This site on a bacterial YhcH/YjgK/YiaL family protein poses a mixed chemical problem: hydrophobic side chains on its strands lie beside loops crowded with charges, most of them acidic. Covering the first kind of surface is generally favorable, while covering the second strips away water that new partners must replace.

Target: MILAPLAHAERYLALHPLFSEAFAFLRRFDLDTLAPGIHAVRGDSVFAIVEAAEGRTREAARLESHRRYIDIQLILEGVDEMGWRPLSQCRQPLGDHDEDRDIRFFADAPATWVAAHAGMFCVFFPEDAHAPLVSSGPLRKVVMKVAVDASP

Starting nanobody: EVQLVESGGGLVQPGGSLRLSCAASGFTFSSFALSWVRQAPGKGLEWIGRISRKGKTDYNPSLKSLVTISRDNSKNTLYLQMNSLRAEDTATYYCARQPGGFDKDEDDVNYYAYWGQGTTVTVSS

Structure prediction before any mutation:
């Protein structure tokens, strides 16, 4: 997993061929004015989810993992506290992997908690189980989905 | 390019039945879940239901008794069977697809990226 300010994004572009497109979307001048919902960037290979959330407690958050997509989560407003655990250490699945949603949930407790403030991003690879949206108040964020197997 | 094209709309009497079709192209149809959504005149979008890539269906509880969603992967076609139609079922009917790997609830119409142009159903005597 990665936690960094957006200004440092260039350090990470080599990790995936489509990260340059994903981070270009996150650097848009009009990013803060985008409507909530889905924004396509490159078909099913790169898309953005613009969302506002009220925040939840640590107890309400579950570890989740994705197999086909990498998450790049940029915080626009507020603070998003995110639980993390290596997927290889998750022993308590809450059902099977949902192939349509590309998600599996776990009852395992996070090993680590990080706080992402406005202007910071997290990258979660398929091996990174994560529990996002923990906050004492409202937050806004953009979640980039980058297909693991997509290439230019 | 992803394309979804609805057909089979028209005028039907109350109590009648209608089957809508959605022809899909530009993507691997069998690899995606698909949904039906409708919009009555002057109203917002209303999610009808979804069919998974393996054929599991989920429906809006208020519409569950009136509709059946099916798919034919050999024809790249999604279907909506509607029975016992009422005047309030007058709407434009859309087929829609989420992006792959989407982890939000499928009944939230804000999270559909690909839409057809719709087919209009009018229920009138």
């Amino acid at each position: 997993m990665i936690l960094a300010p957006l200004a440092h994004a260039e350090r990470y572009l080599a990790l995936h061929p489509l990260f340059s497109e994903a981070f270009a979307f996150l650097r848009r001048f009009d990013l803060d004015t985008l409507a909530p919902g889905i924004h396509a960037v490159r078909g099913d290979s790169v898309f953005a989810i613009v969302e506002a959330a009220e925040g939840r407690t640590r107890e309400a958050a579950r570890l989740e993992s994705h197999r086909r997509y990498i998450d790049i989560q940029l915080i626009l407003e507020g603070v998003d506290e995110m639980g993390w655990r290596p997927l290889s250490q998750c022993r308590q699945p809450l059902g099977d992997h949902d192939e349509d949603r590309d998600i599996r949930f776990f009852a395992d407790a996070p090993a680590t908690w990080v706080a992402a403030h406005a202007g910071m991003f997290c990258v979660f690879f398929p091996e990174d189980a994560h529990a996002p949206l923990v906050s004492s108040g409202p937050l806004r964020k953009v979640v980039m989905k980058v297909a693991v197997d997509a290439s230019p | 390019e992803v394309q979804l094209v609805e057909s089979g709309g028209g005028l039907v009497q109350p109590g009648g039945s209608l089957r809508l079709s959605c022809a899909a192209s530009g993507f691997t149809f069998s690899s995606f879940a698909l949904s039906w959504v409708r919009q009555a005149p002057g109203k917002g979008l209303e999610w009808i239901g979804r069919i998974s890539r393996k054929g599991k269906t989920d429906y809006n509880p208020s519409l569950k008794s009136l509709v059946t969603i099916s798919r034919d992967n050999s024809k790249n076609t999604l279907y909506l069977q509607m029975n016992s139609l009422r005047a309030e079922d007058t709407a434009t009917y859309y087929c829609a697809r989420q992006p792959g790997g989407f982890d939000k609830d499928e009944d939230d119409v804000n999270y559909y990226a690909y839409w057809g142009q719709g087919t209009t159903v009018t229920v009138s005597s």

Every structure and binding outcome here is computed, and nothing is measured. Numbering runs sequentially along each chain rather than following an antibody scheme. Residues belong to the binder unless marked as the target's, and each trial modifies the incumbent, the best design so far.

Do A to I at position 33, R to Y at 50 and Y to V at 111 make this nanobody a better binder?

Prediction: No, a far worse one. In the starting design, Y111 of CDR3 lies across target G37, I38 and I49, while A33 and R50 only graze target D100. The variant cannot be placed reliably, so lost aromatic coverage is only a possible cause.

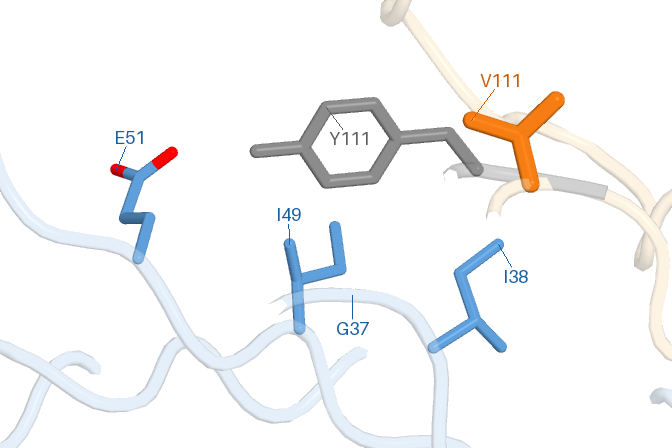
Y to V at position 111 beside target G37, I38 and I49, with the old side chain gray, the new orange and the target blue. Here and below, any dashes link polar atoms that lie close in one sampled model; the description keeps to bonds found in a majority of the models.

Are R to D at position 50, S to N at 52 and F to Y at 102 gain-of-affinity substitutions?

Prediction: No, together they sharply reduce affinity. The two CDR2 positions start at the edge of target D100, and F102 of CDR3 rests on target I38 and I49. No dependable complex emerges, but an acid near an acid, or a hydroxyl against hydrocarbon, could be costly.

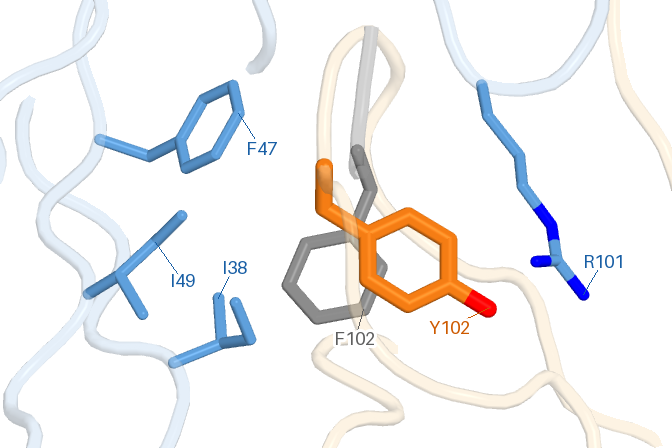
F to Y at position 102 near target I38, F47 and I49.

Do A to P at position 33 and F to V at 102 impair binding?

Prediction: No, they improve it, and both carry forward. P33 in CDR1 settles against target D100, while the smaller V102 keeps target I38 and exchanges target I49 for F47. Y114 gains a hydrogen bond to target D44. A closer fit may outweigh the salt bridge lost between D103 and target K145.

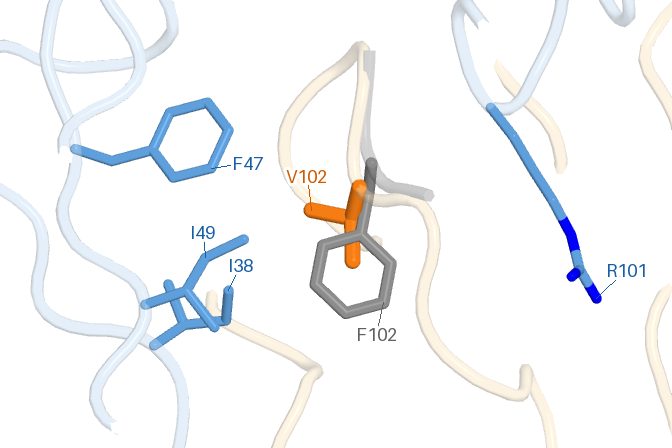
F to V at position 102 near target I38, F47 and I49.

How does the variant with S to H at position 52 and K to V at 104 rank against the incumbent?

Prediction: Far below it. K104 in CDR3 leans on target I49 and forms a salt bridge with target E51; valine gives up both, making only a backbone hydrogen bond to target R101. Position 52 stays marginal, so the lost polar partner is the likelier cause.

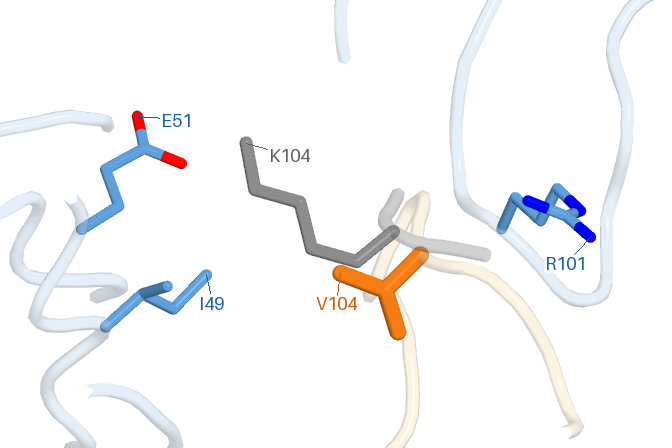
K to V at position 104 near target I49, E51 and R101.

Do P to W at position 99 and K to H at 104 strengthen or weaken the complex?

Prediction: They weaken it greatly, leaving no trustworthy arrangement. P99 in CDR3 nestles against target I38 and F47, where tryptophan may not fit. Histidine, mostly neutral, probably cannot preserve the salt bridge to target E51.

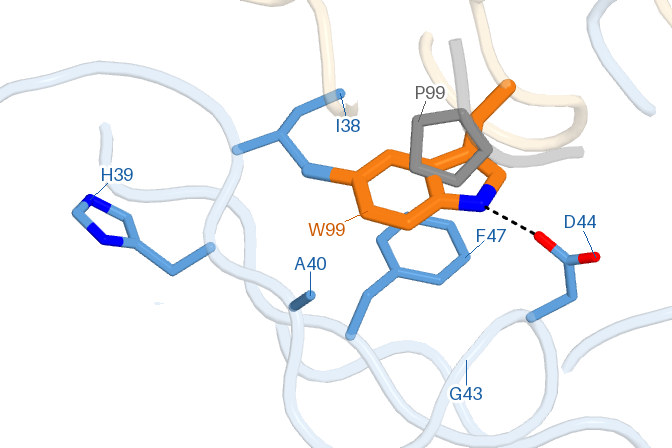
P to W at position 99 near target I38, D44 and F47.

Are R to K at position 50 and Y to H at 114 bad news for binding?

Prediction: Yes, binding suffers. K50 escapes a like-charge encounter with target R101, and H114 in CDR3 retains the hydrogen bond to target D44, so neither explains the decline. Indirect losses may matter: F32 leaves target D44, and R53 loses its hydrogen bond to target E99.

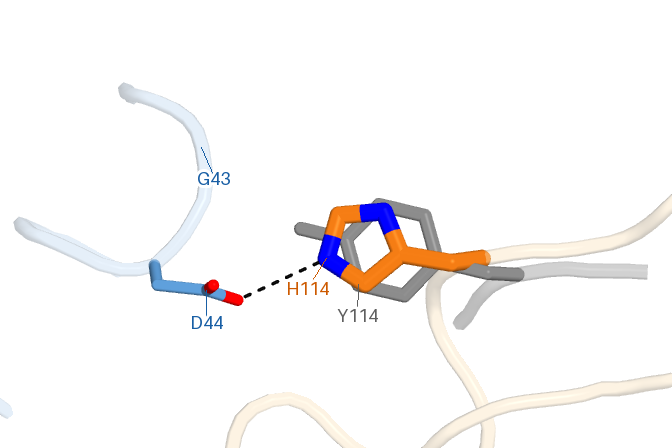
Y to H at position 114 near target G43 and D44.

Do R to N at position 50, N to T at 110 and Y to R at 114 make a better binder?

Prediction: No, a much worse one. N50 makes no lasting contact. In CDR3, T110 touches target P36 but drops a backbone hydrogen bond with target I38, and R114 loses the bond to target D44. The loop plausibly forfeits two anchors.

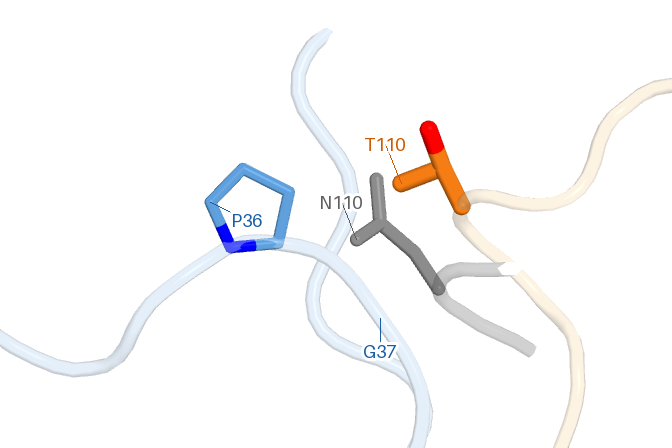
N to T at position 110 near target P36 and G37.

Do Q to R at position 98, D to P at 103 and K to Y at 104 bring a gain in affinity?

Prediction: Yes, affinity improves, and all three join the incumbent. P103 removes a negative charge near target E64, and Y104 keeps target I49 while hydrogen-bonding to target E51. G101 gains a backbone bond with target D100, and D105 a salt bridge with target R101. These gains may offset placing R98 near that same positive residue.

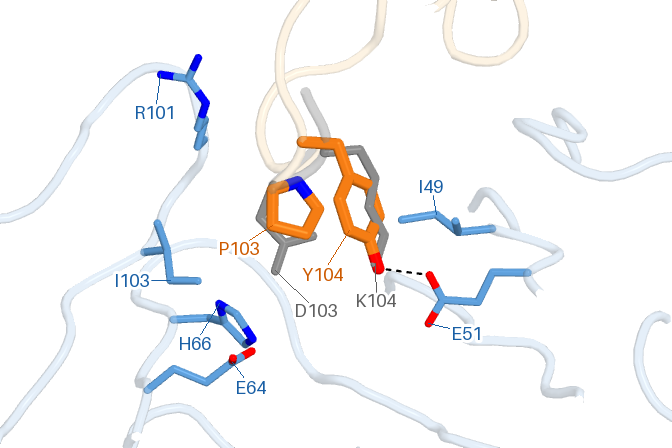
K to Y at position 104 and D to P at 103 near target I49, E51, E64 and R101.

Do Y to R at position 104 and Y to R at 111 impair binding?

Prediction: Yes, severely. Both arginines pair with target E51, but the tyrosines' packing on target G37, I38 and I49 disappears, as does Y114's bond to target D44. Added salt bridges apparently cannot repay those losses.

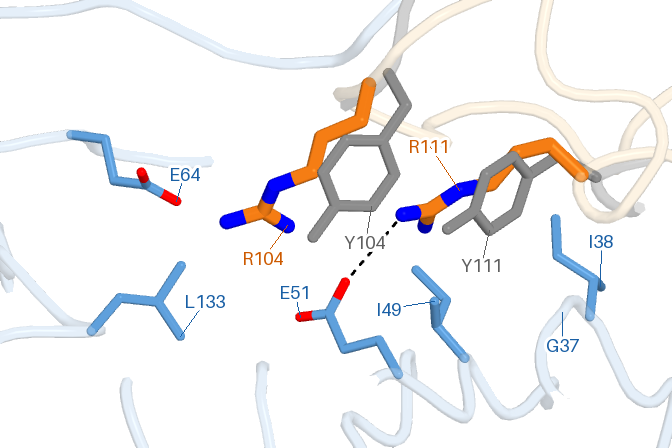
Y to R at positions 104 and 111 near target I38, I49 and E51.

Where does the variant with F to K at position 32 and Y to R at 104 rank?

Prediction: About level with the incumbent, which stays. K32 in CDR1 forms a salt bridge with target D44, and R104 forms one with target E51 while leaving target I49. This suggests that R111 drives the previous trial's loss, although K32 could be masking a cost here.

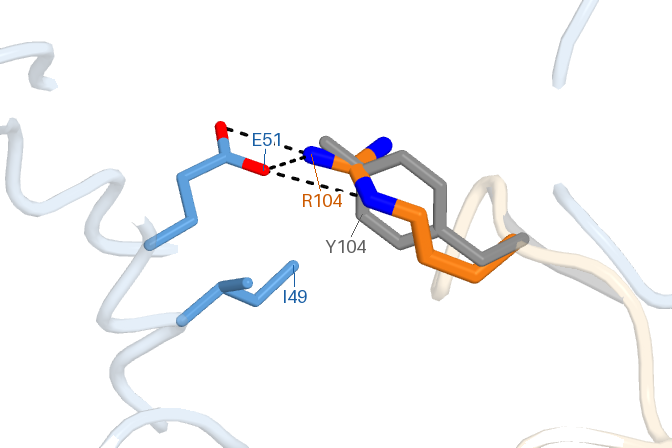
Y to R at position 104 near target I49 and E51.

Do V to M at position 102 and D to E at 105 strengthen or weaken the complex?

Prediction: They weaken it considerably. Methionine adds target I49 to valine's contacts, and E105 keeps the salt bridge with target R101. However, G101 loses its backbone bond with target D100, hinting that the longer side chains displace the loop.

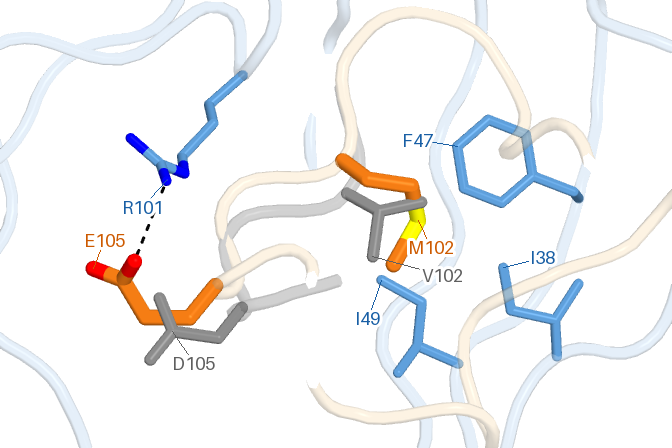
V to M at position 102 and D to E at 105 near target I38, F47, I49 and R101.

Are S to D at position 31 and Y to N at 104 bad news for binding?

Prediction: No, good news: binding rises, and both are kept. Position 31 in CDR1 has no stable contact before or after. N104 preserves the hydrogen bond to target E51 but sheds contacts with target I49 and R101. The contacts leave this gain unexplained.

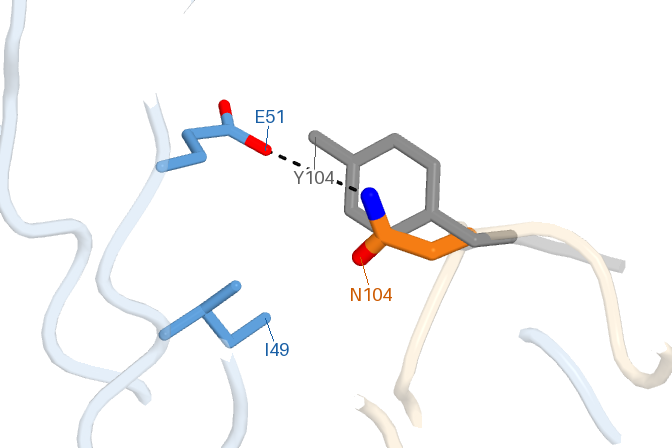
Y to N at position 104 near target I49 and E51.

Do V to M at position 102 and N to L at 110 make a better binder?

Prediction: No, a far worse one. L110 rests on target P36 and G37 without the backbone bond to target I38, and N104 releases target E51. Methionine again reaches target I49 while G101 parts from target D100, which strengthens the suspicion of crowding.

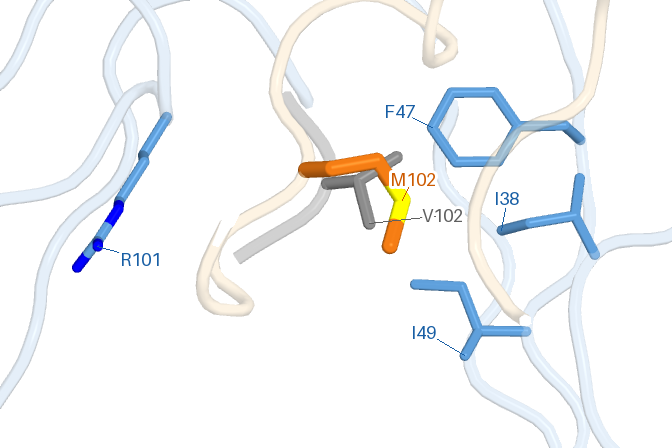
V to M at position 102 near target I38, F47 and I49.

Are R to Q at position 97, R to H at 98 and N to L at 104 gain-of-affinity substitutions?

Prediction: No, affinity falls steeply, and no credible complex forms. H98 might ease repulsion from target R101, but Q97 lacks the charge that pairs with target D44, and leucine's side chain cannot hydrogen-bond to target E51.

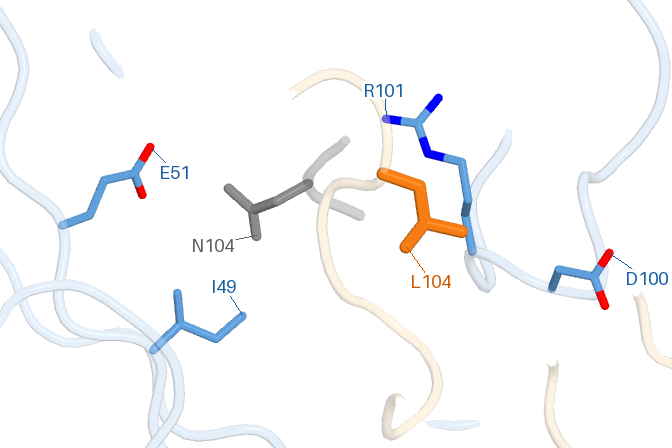
N to L at position 104 near target I49 and E51.

Do R to L at position 53, N to G at 104 and Y to F at 111 impair binding?

Prediction: Yes, heavily. L53 in CDR2 loses the salt bridge to target D100, and G104 the hydrogen bond to target E51. F111 still covers target I38 and I49, though not G37, so the two abandoned acids may matter most.

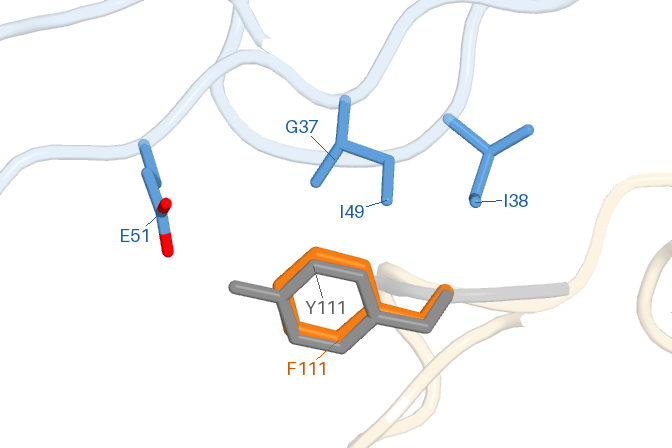
Y to F at position 111 near target G37, I38 and I49.

How does the variant with R to V at position 53, G to A at 100 and G to I at 101 rank?

Prediction: Far below the incumbent, with no reliable placement. Valine cannot form R53's salt bridge. The two CDR3 glycines bond through their backbones to target Y69 and D100, and side chains may obstruct that close approach.

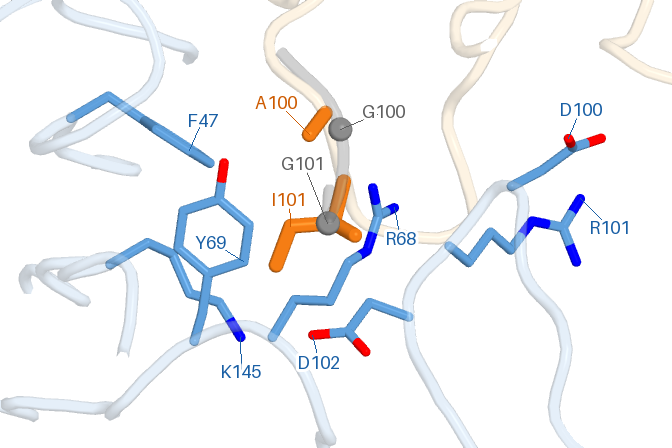
G to I at position 101 and G to A at 100 near target Y69, D100 and R101.

Do D to E at position 105 and Y to R at 114 strengthen or weaken the complex?

Prediction: They weaken it. E105 turns a glancing contact with target R101 into a salt bridge, but R114 loses tyrosine's hydrogen bonds to target D44 and the target G43 backbone. Geometry seems to matter more here than opposite charge.

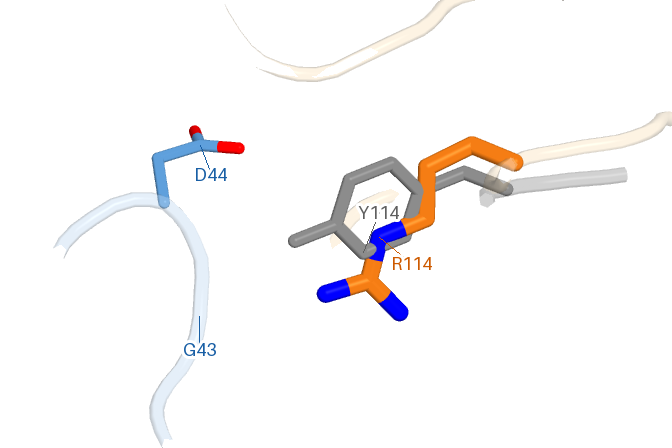
Y to R at position 114 near target G43 and D44.

The best design overall comes from the twelfth trial and differs from the start by D31, P33, R98, V102, P103 and N104. It is predicted to bind far better than the starting nanobody, with a confidently modelled interface.

Final design: EVQLVESGGGLVQPGGSLRLSCAASGFTFSDFPLSWVRQAPGKGLEWIGRISRKGKTDYNPSLKSLVTISRDNSKNTLYLQMNSLRAEDTATYYCARRPGGVPNDEDDVNYYAYWGQGTTVTVSS

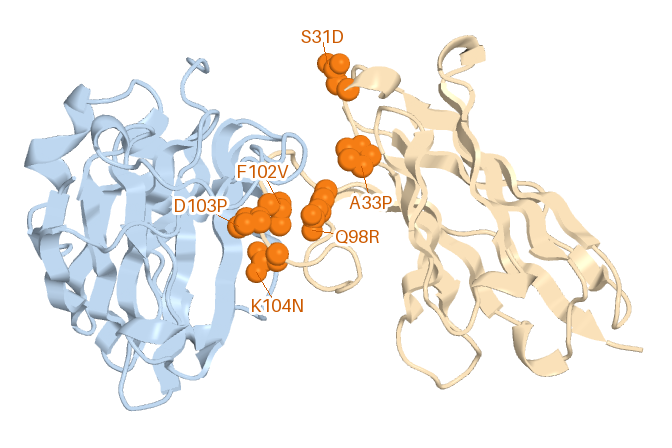
The final complex, with the target pale blue, the binder pale orange and side chains that differ from the start as orange spheres.

The predictions favor fitted hydrophobic cover for target I38, F47 and I49: compact P99 and V102, and an aromatic ring at 111. Around that patch, they favor partners for the target's acids: R97 and Y114 for target D44, R53 for target D100, and a hydrogen-bond donor at 104, not necessarily charged, for target E51. G100, G101 and N110 supply backbone hydrogen bonds, and P33 adds packing on target D100.

Because every trial combines substitutions, these individual preferences remain inferences. The predictions argue against tryptophan at 99, methionine at 102, arginine at 111 or 114, nonpolar residues at 53 or 104, and extra side-chain contacts that come at the expense of those backbone bonds.